The target is a PemK/MazF family toxin from Actinomycetes: MRQIYKVPLDKVRPVLVLTRSGARRILKYVTVAPIVSTSSGRLSELKVGKSNGLGGDAYVSLDNVQTIEARLLDKPIGSLSEEQEKELARKITLAYDLEIFEDNS

The starting minibinder has 84 residues: SISEFLRLVREFVSEIPNPEIREQMKTFFETMFYLLLYVLALEEGGEVSEDDISEEDFSDETWEKALEILKKFQKRQIERLKSS

This is the structural model for those sequences.
């Protein structure tokens, strides 16, 4: 299950780590999606909340992913559910125009 | 194959002269690669954990489709870097 961390960006913000955590890989960088409290209404958002270690309803912004130094990840505050993992996969294809589903234009 | 995907990523990012940006883009593409495989596994109706994905889970046709998607995506992202 993908984990959520608080990281120091412009301020301390929650992010979802998209990069698979492999114990055998020492990564200098990881790709993360910021978590914001206000929905933009886009299909490329994943709803998260208290069950994921957050203070309330929030949204993973898959349109605004960034790659950060892995050393900024301290300790997880939560993780996605299995249902959210499946929803994440579908929404990431929409966010990055991955033509996986035929005739979906 | 997975090794062919990873080699393709490495070849595309090798055109990036800044080594720090190259490593960042490599991480990004590898992240998207594993997400792509997970979506394809779900589409084929398997109950698959992302950690348990293997090459035998996909037909040759699906691998060809996945390679084409990755090539288009990589090309688009590299052009963005060149124009910024």

The site combines a target helix carrying A89, I92, T93 and Y96 with strand residues such as Y29 and T67 and loop residues such as L18, R2 and R20. The binder meets it with its second and third helices and the loop between them. Residues belong to the binder unless assigned to the target. Nothing here is measured: all structures and effects on binding are computed.

## Mutant 1: along helix 2

What do T31→N, L35→V and E43→D do together? They are predicted to impair binding severely, leaving no reliable pose. T31 originally packs against target L18, T19 and T31 and hydrogen-bonds to target T19. L35 touches target R2 and I92, and E43 touches target F101. Added polarity or shorter reach may spoil this fit, but the replacements cannot be separated.

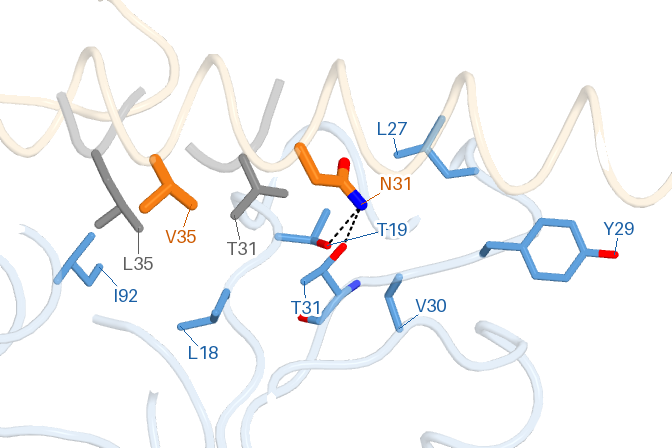
T31→N and L35→V near target L18, T19, T31 and I92, with old side chains gray, new ones orange and target residues blue. Here and below, any dashes link polar atoms that lie close in one sampled model; the description keeps to bonds found in a majority of the models.

## Mutant 2: three charges

How does the starting design respond to E23→A, D51→N and R76→Y? Predicted affinity is about the same. A23 still rests on target Y29. The loop salt bridge from D51 to target R20 disappears, as does the hydrogen bond from R76, in helix 3, to the backbone of target Y96. Neither seems essential in this design.

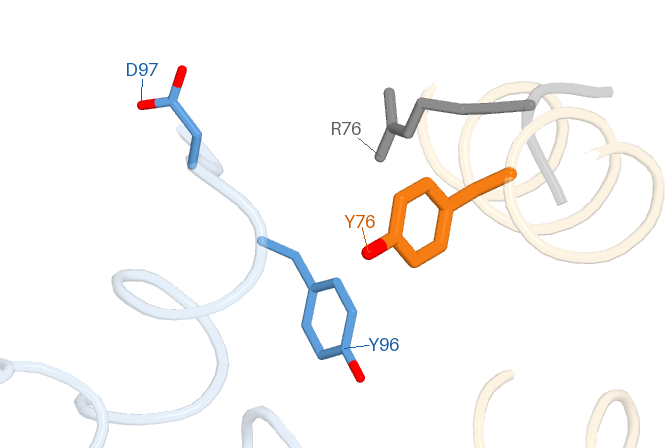
R76→Y beside target Y96 and D97.

## Mutant 3: a loop acid

What happens with E50→D alone? The predicted effect is neutral. The shorter acid keeps its packing and backbone hydrogen bond with target R20. It loses the salt bridge to target R2 but also escapes the like charge of target E85, so gain and loss may cancel.

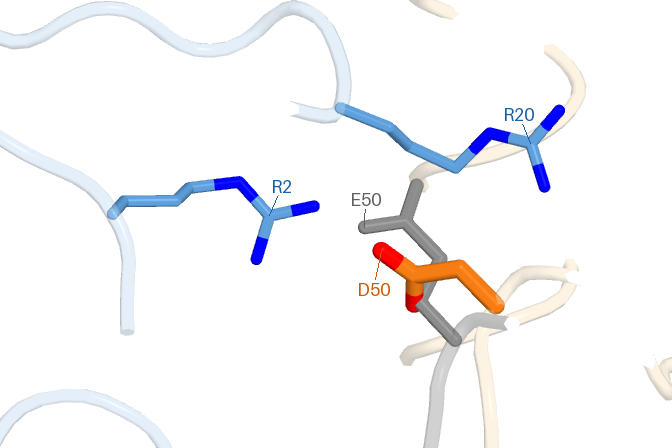
E50→D near target R2 and R20, with the old binder laid onto the new pose.

## Mutant 4: position 35

What does L35→D do? Predicted affinity falls sharply, and the model cannot place the binder with confidence. Leucine lies against target I92 and R2. Although aspartate could in principle pair with the arginine, burying a charge beside isoleucine probably costs too much.

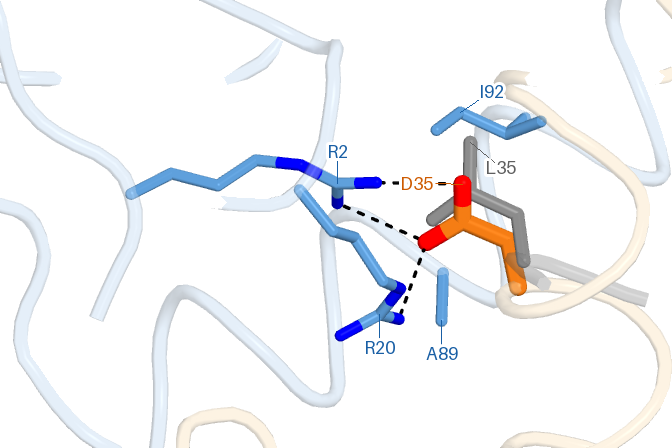
L35→D among target R2, R20, A89 and I92.

## Mutant 5: both helices

How do Q24→N, L36→Q and K65→H fare? This mutant is less likely to bind, by the model, and has no dependable pose. Beforehand, Q24 packs on target Y29 and T67, while L36 and K65 touch target I100, with K65 also hydrogen-bonding to its backbone. Shortening 24 or 65, or making 36 polar, could each be responsible.

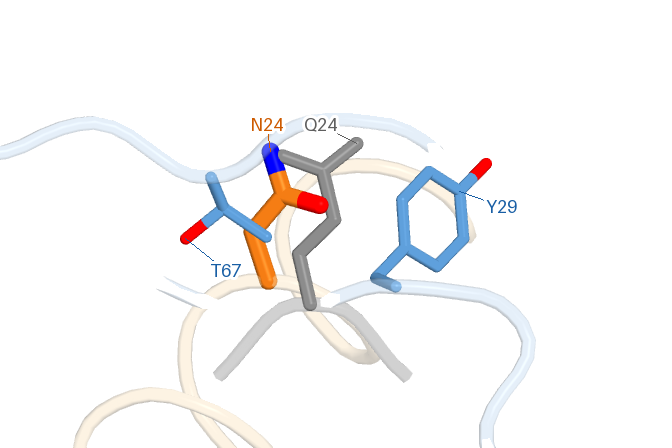
Q24→N beside target Y29 and T67.

## Mutant 6: the middle of helix 2

What follows from F28→P and M32→L? The predicted effect is strongly negative, and the binder's placement becomes uncertain. F28 only grazes the target, whereas M32 packs against target I92 and Y96. Proline lacks the backbone NH that a helix needs and may distort this one, though branched leucine could also fit poorly.

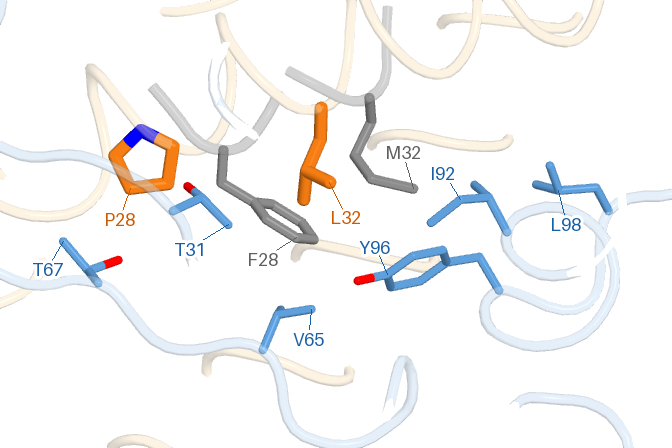
F28→P and M32→L near target V65, T67, I92 and Y96.

## Mutant 7: position 24

What does Q24→M do alone? It is predicted to improve binding, and it is carried forward. Methionine touches target Y29 and T67 just as glutamine does, but its nonpolar chain may suit the aromatic ring and threonine methyl better. The pose also shifts: L35 reaches target L18 and T27 reaches target T67, while V39 and E43 leave target F101.

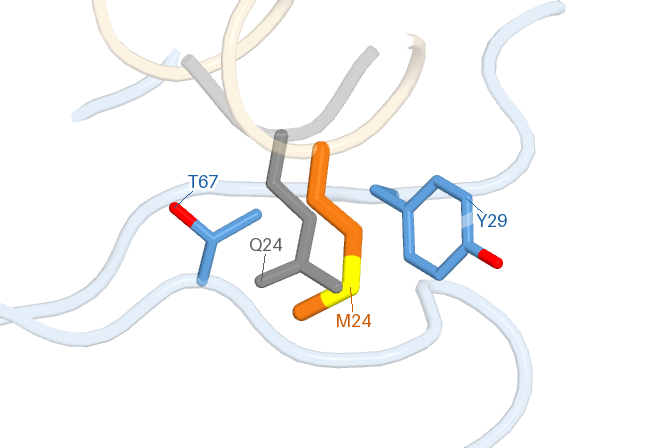
Q24→M beside target Y29 and T67.

## Mutant 8: positions 24 and 76

How do M24→E and R76→Y compare with the best design so far? Predicted affinity is lower. E24 keeps the same neighbors but puts a charge against target Y29. Y76 touches target Y96 and hydrogen-bonds to the backbone of target D63, giving up the salt bridge that R76 makes with target D103 in the shifted pose. Either replacement could account for the decline.

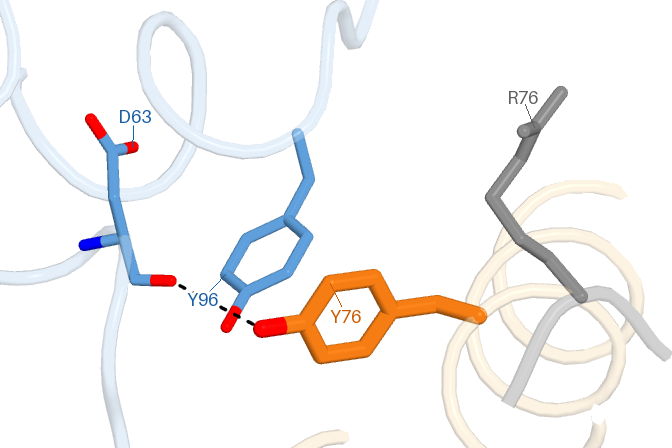
R76→Y near target D63 and Y96, with the old binder laid onto the new pose.

## Mutant 9: positions 27, 28 and 39

What comes of T27→V, F28→Q and V39→G? Predicted affinity rises greatly, and all three are kept. V27 replaces a hydroxyl with a methyl against target Y29, V30 and T67. Q28 retains phenylalanine's contact with target V65 and adds a hydrogen bond to target T67. G39 gives up valine's packing on target A89 and I92, perhaps letting the helix settle closer, as M32 now reaches target L18 and I92. The credit belongs to the set.

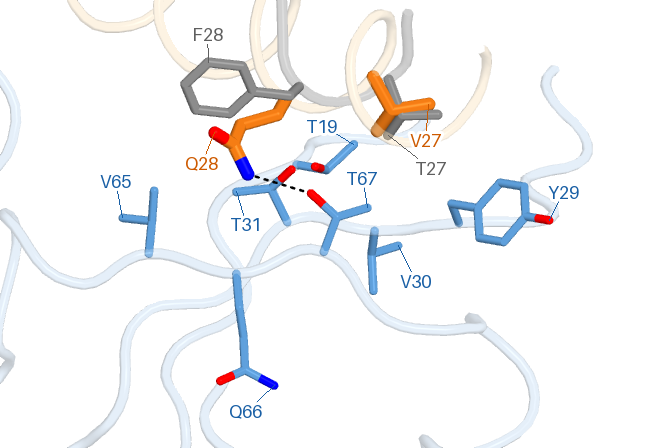
T27→V and F28→Q near target Y29, V30, V65 and T67.

## Mutant 10: side-chain size at 35

What is the effect of L35→A? It is predicted to impair binding. In the best design so far, leucine nestles among target R2, L18, L88, A89 and I92, of which alanine reaches only I92. The loop also loses its salt bridges to target R20. Together with the aspartate result, this suggests that the pocket needs nonpolar bulk.

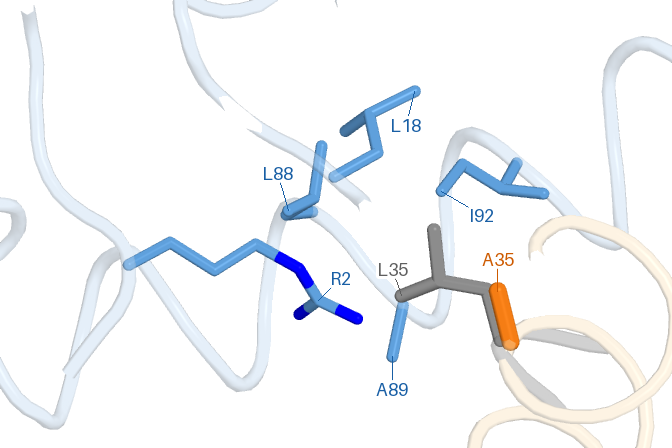
L35→A among target R2, L18, L88, A89 and I92.

## Mutant 11: helix 2 and the loop

How does the pair L36→M and E47→N perform? The mutant is more likely to bind, by the model, and becomes the best design so far. M36 keeps the backbone hydrogen bond to target T93, while its packing moves from that threonine to target Y96. N47 hydrogen-bonds to target K86, where glutamate has no lasting contact. Either gain may contribute.

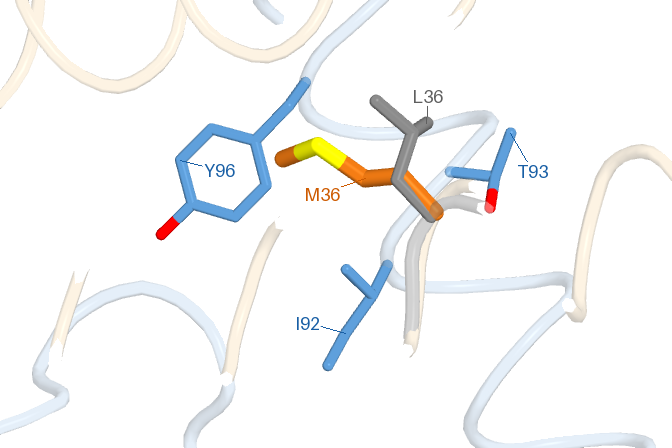
L36→M near target I92, T93 and Y96.

## Mutant 12: along helix 3

What do I69→L and R80→K bring? The predicted effect is positive, so both stay. K80 preserves arginine's hydrogen bond to target N64 and adds one to the backbone of target D63. L69 keeps touching target D97 but leaves target Y96, and K65 loses its salt bridge to target D97. The new hydrogen bond may help, but these mixed changes do not fully explain the gain.

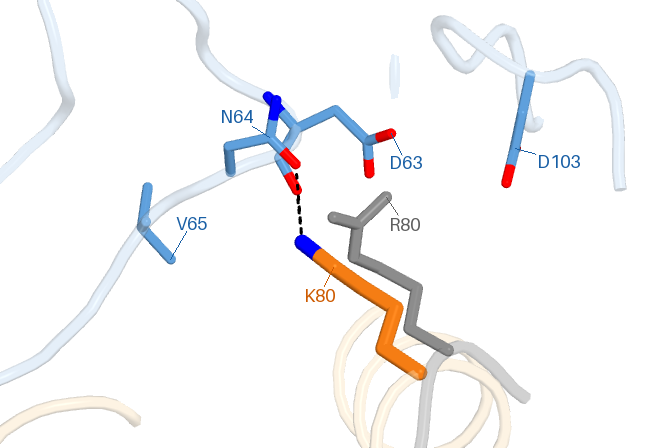
R80→K near target D63, N64 and D103.

## Mutant 13: threonine and histidine

What happens with M24→T and R76→H? Predicted affinity falls. T24 still touches target Y29 and T67, with less nonpolar surface to offer. H76 keeps the packing on target Y96 and F101 and bonds to the backbone of target D63, but arginine's salt bridges to target D63 and D103 are gone. As in mutant 8, the two positions change together, so the cause remains open.

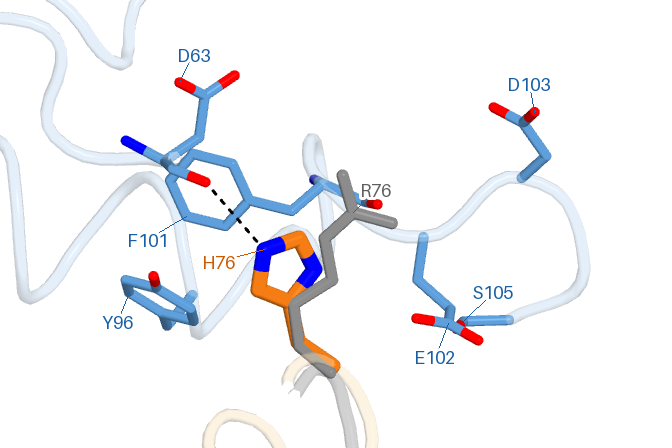
R76→H among target D63, Y96, F101 and D103.

## Mutant 14: neighbors in the loop

How do E50→V and D51→E affect the design? Together they are predicted to impair binding. V50 hardly reaches the target, losing the salt bridge to target R2 and the packing on target R20. E51 makes a backbone hydrogen bond with target R20 in place of a salt bridge. Leaving both arginines without an acidic partner may be the cost.

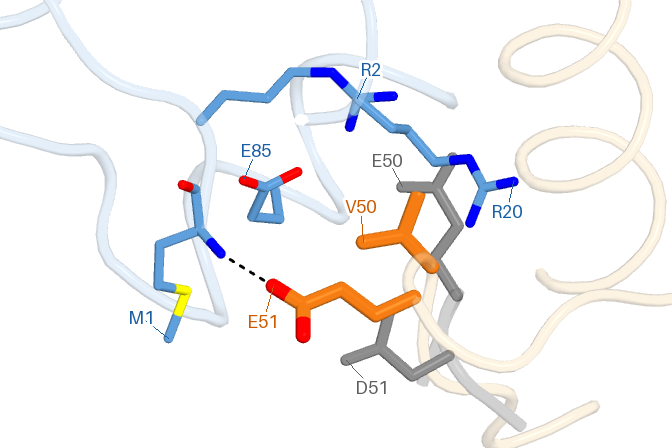
E50→V and D51→E near target R2, R20 and E85.

## Mutant 15: the periphery

What do E20→K and F58→L do? Predicted affinity hardly moves. Where E20 only brushes the target, K20 packs on target Y29 and forms a salt bridge with target E69. Neither residue at loop position 58 holds a contact. An exposed salt bridge competes with water, which may be why it adds so little.

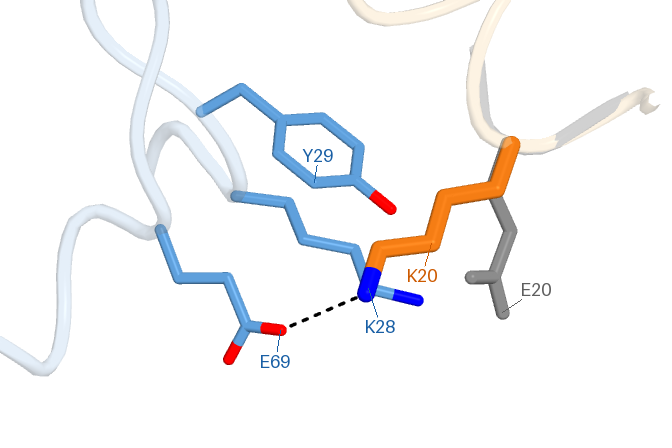
E20→K near target K28, Y29 and E69.

## Mutant 16: positions 34 and 51

What follows from Y34→L and D51→E? No clear change in binding is predicted. Y34 only skims target R20, so L34 has little to lose by leaving it. E51 preserves the salt bridge to that arginine. This tolerance hints that V50 is the more costly replacement in mutant 14.

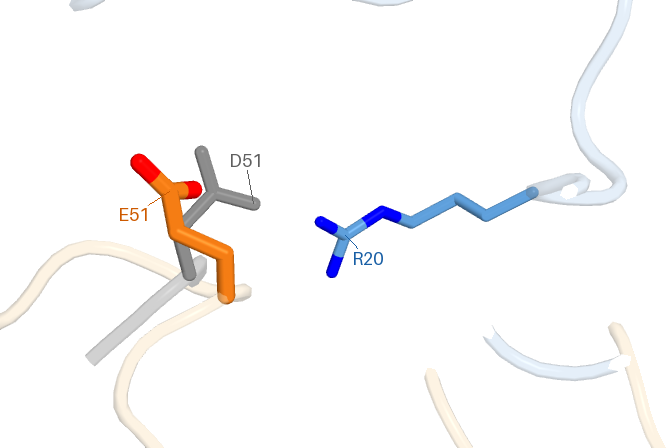
D51→E beside target R20.

## Mutant 17: positions 20 and 51

How do E20→K and D51→E behave together? Predicted affinity again stays about level. K20 once more reaches target Y29 and E69, while E51 this time has no stable contact with target R20. The gain may offset the loss, or both contacts may matter little.

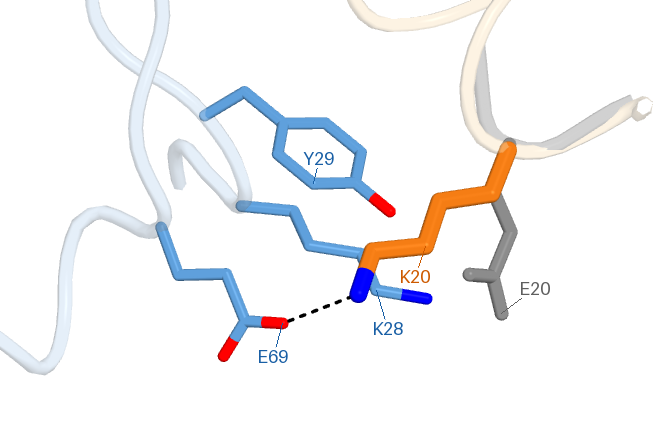
E20→K beside target K28, Y29 and E69.

## The best design

Mutant 12 is the best overall, with a confidently modelled interface and much higher predicted affinity than the starting design. It carries Q24→M, T27→V, F28→Q, L36→M, V39→G, E47→N, I69→L and R80→K.

Its sequence is: SISEFLRLVREFVSEIPNPEIREMMKVQFETMFYLMLYGLALEEGGNVSEDDISEEDFSDETWEKALELLKKFQKRQIEKLKSS

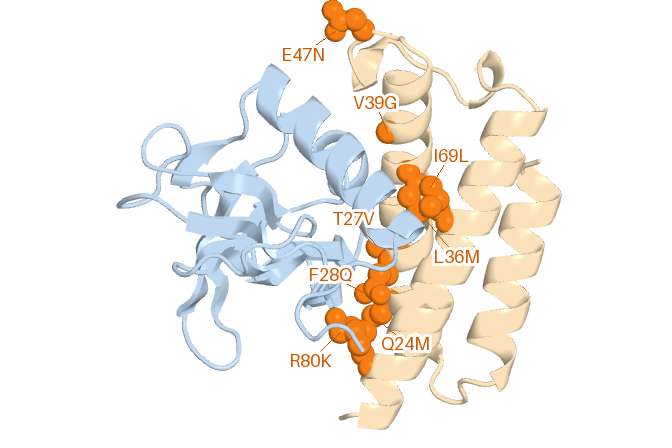
The whole final complex, with the target pale blue, the binder pale orange and side chains that differ from the start as orange spheres.

## What this target wants

The predictions favor an intact helix 2 with a largely nonpolar face. Single replacements give the clearest evidence: leucine at 35 for the pocket around target L18 and I92, and methionine at 24 against target Y29 and T67. Combined replacements support V27 on the same strand surface, M36 on target Y96 and glycine at 39, with M32 retained against target I92.

Polar residues appear to suit places with a hydrogen-bond partner: Q28 with target T67, T31 with target T19, N47 with target K86 and K80 with target D63 and N64. In the favored design, an acid at 50 faces target R2, while K72, K75 and R76 on helix 3 meet target D97, E99, D63 and D103. Positions 20, 23, 34, 51 and 58 seem more forgiving.

The predictions argue most directly against an acid or a small side chain at 35. With less certainty, they disfavor proline within helix 2, asparagine at 31, valine at 50, and pairing a polar residue at 24 with the loss of R76.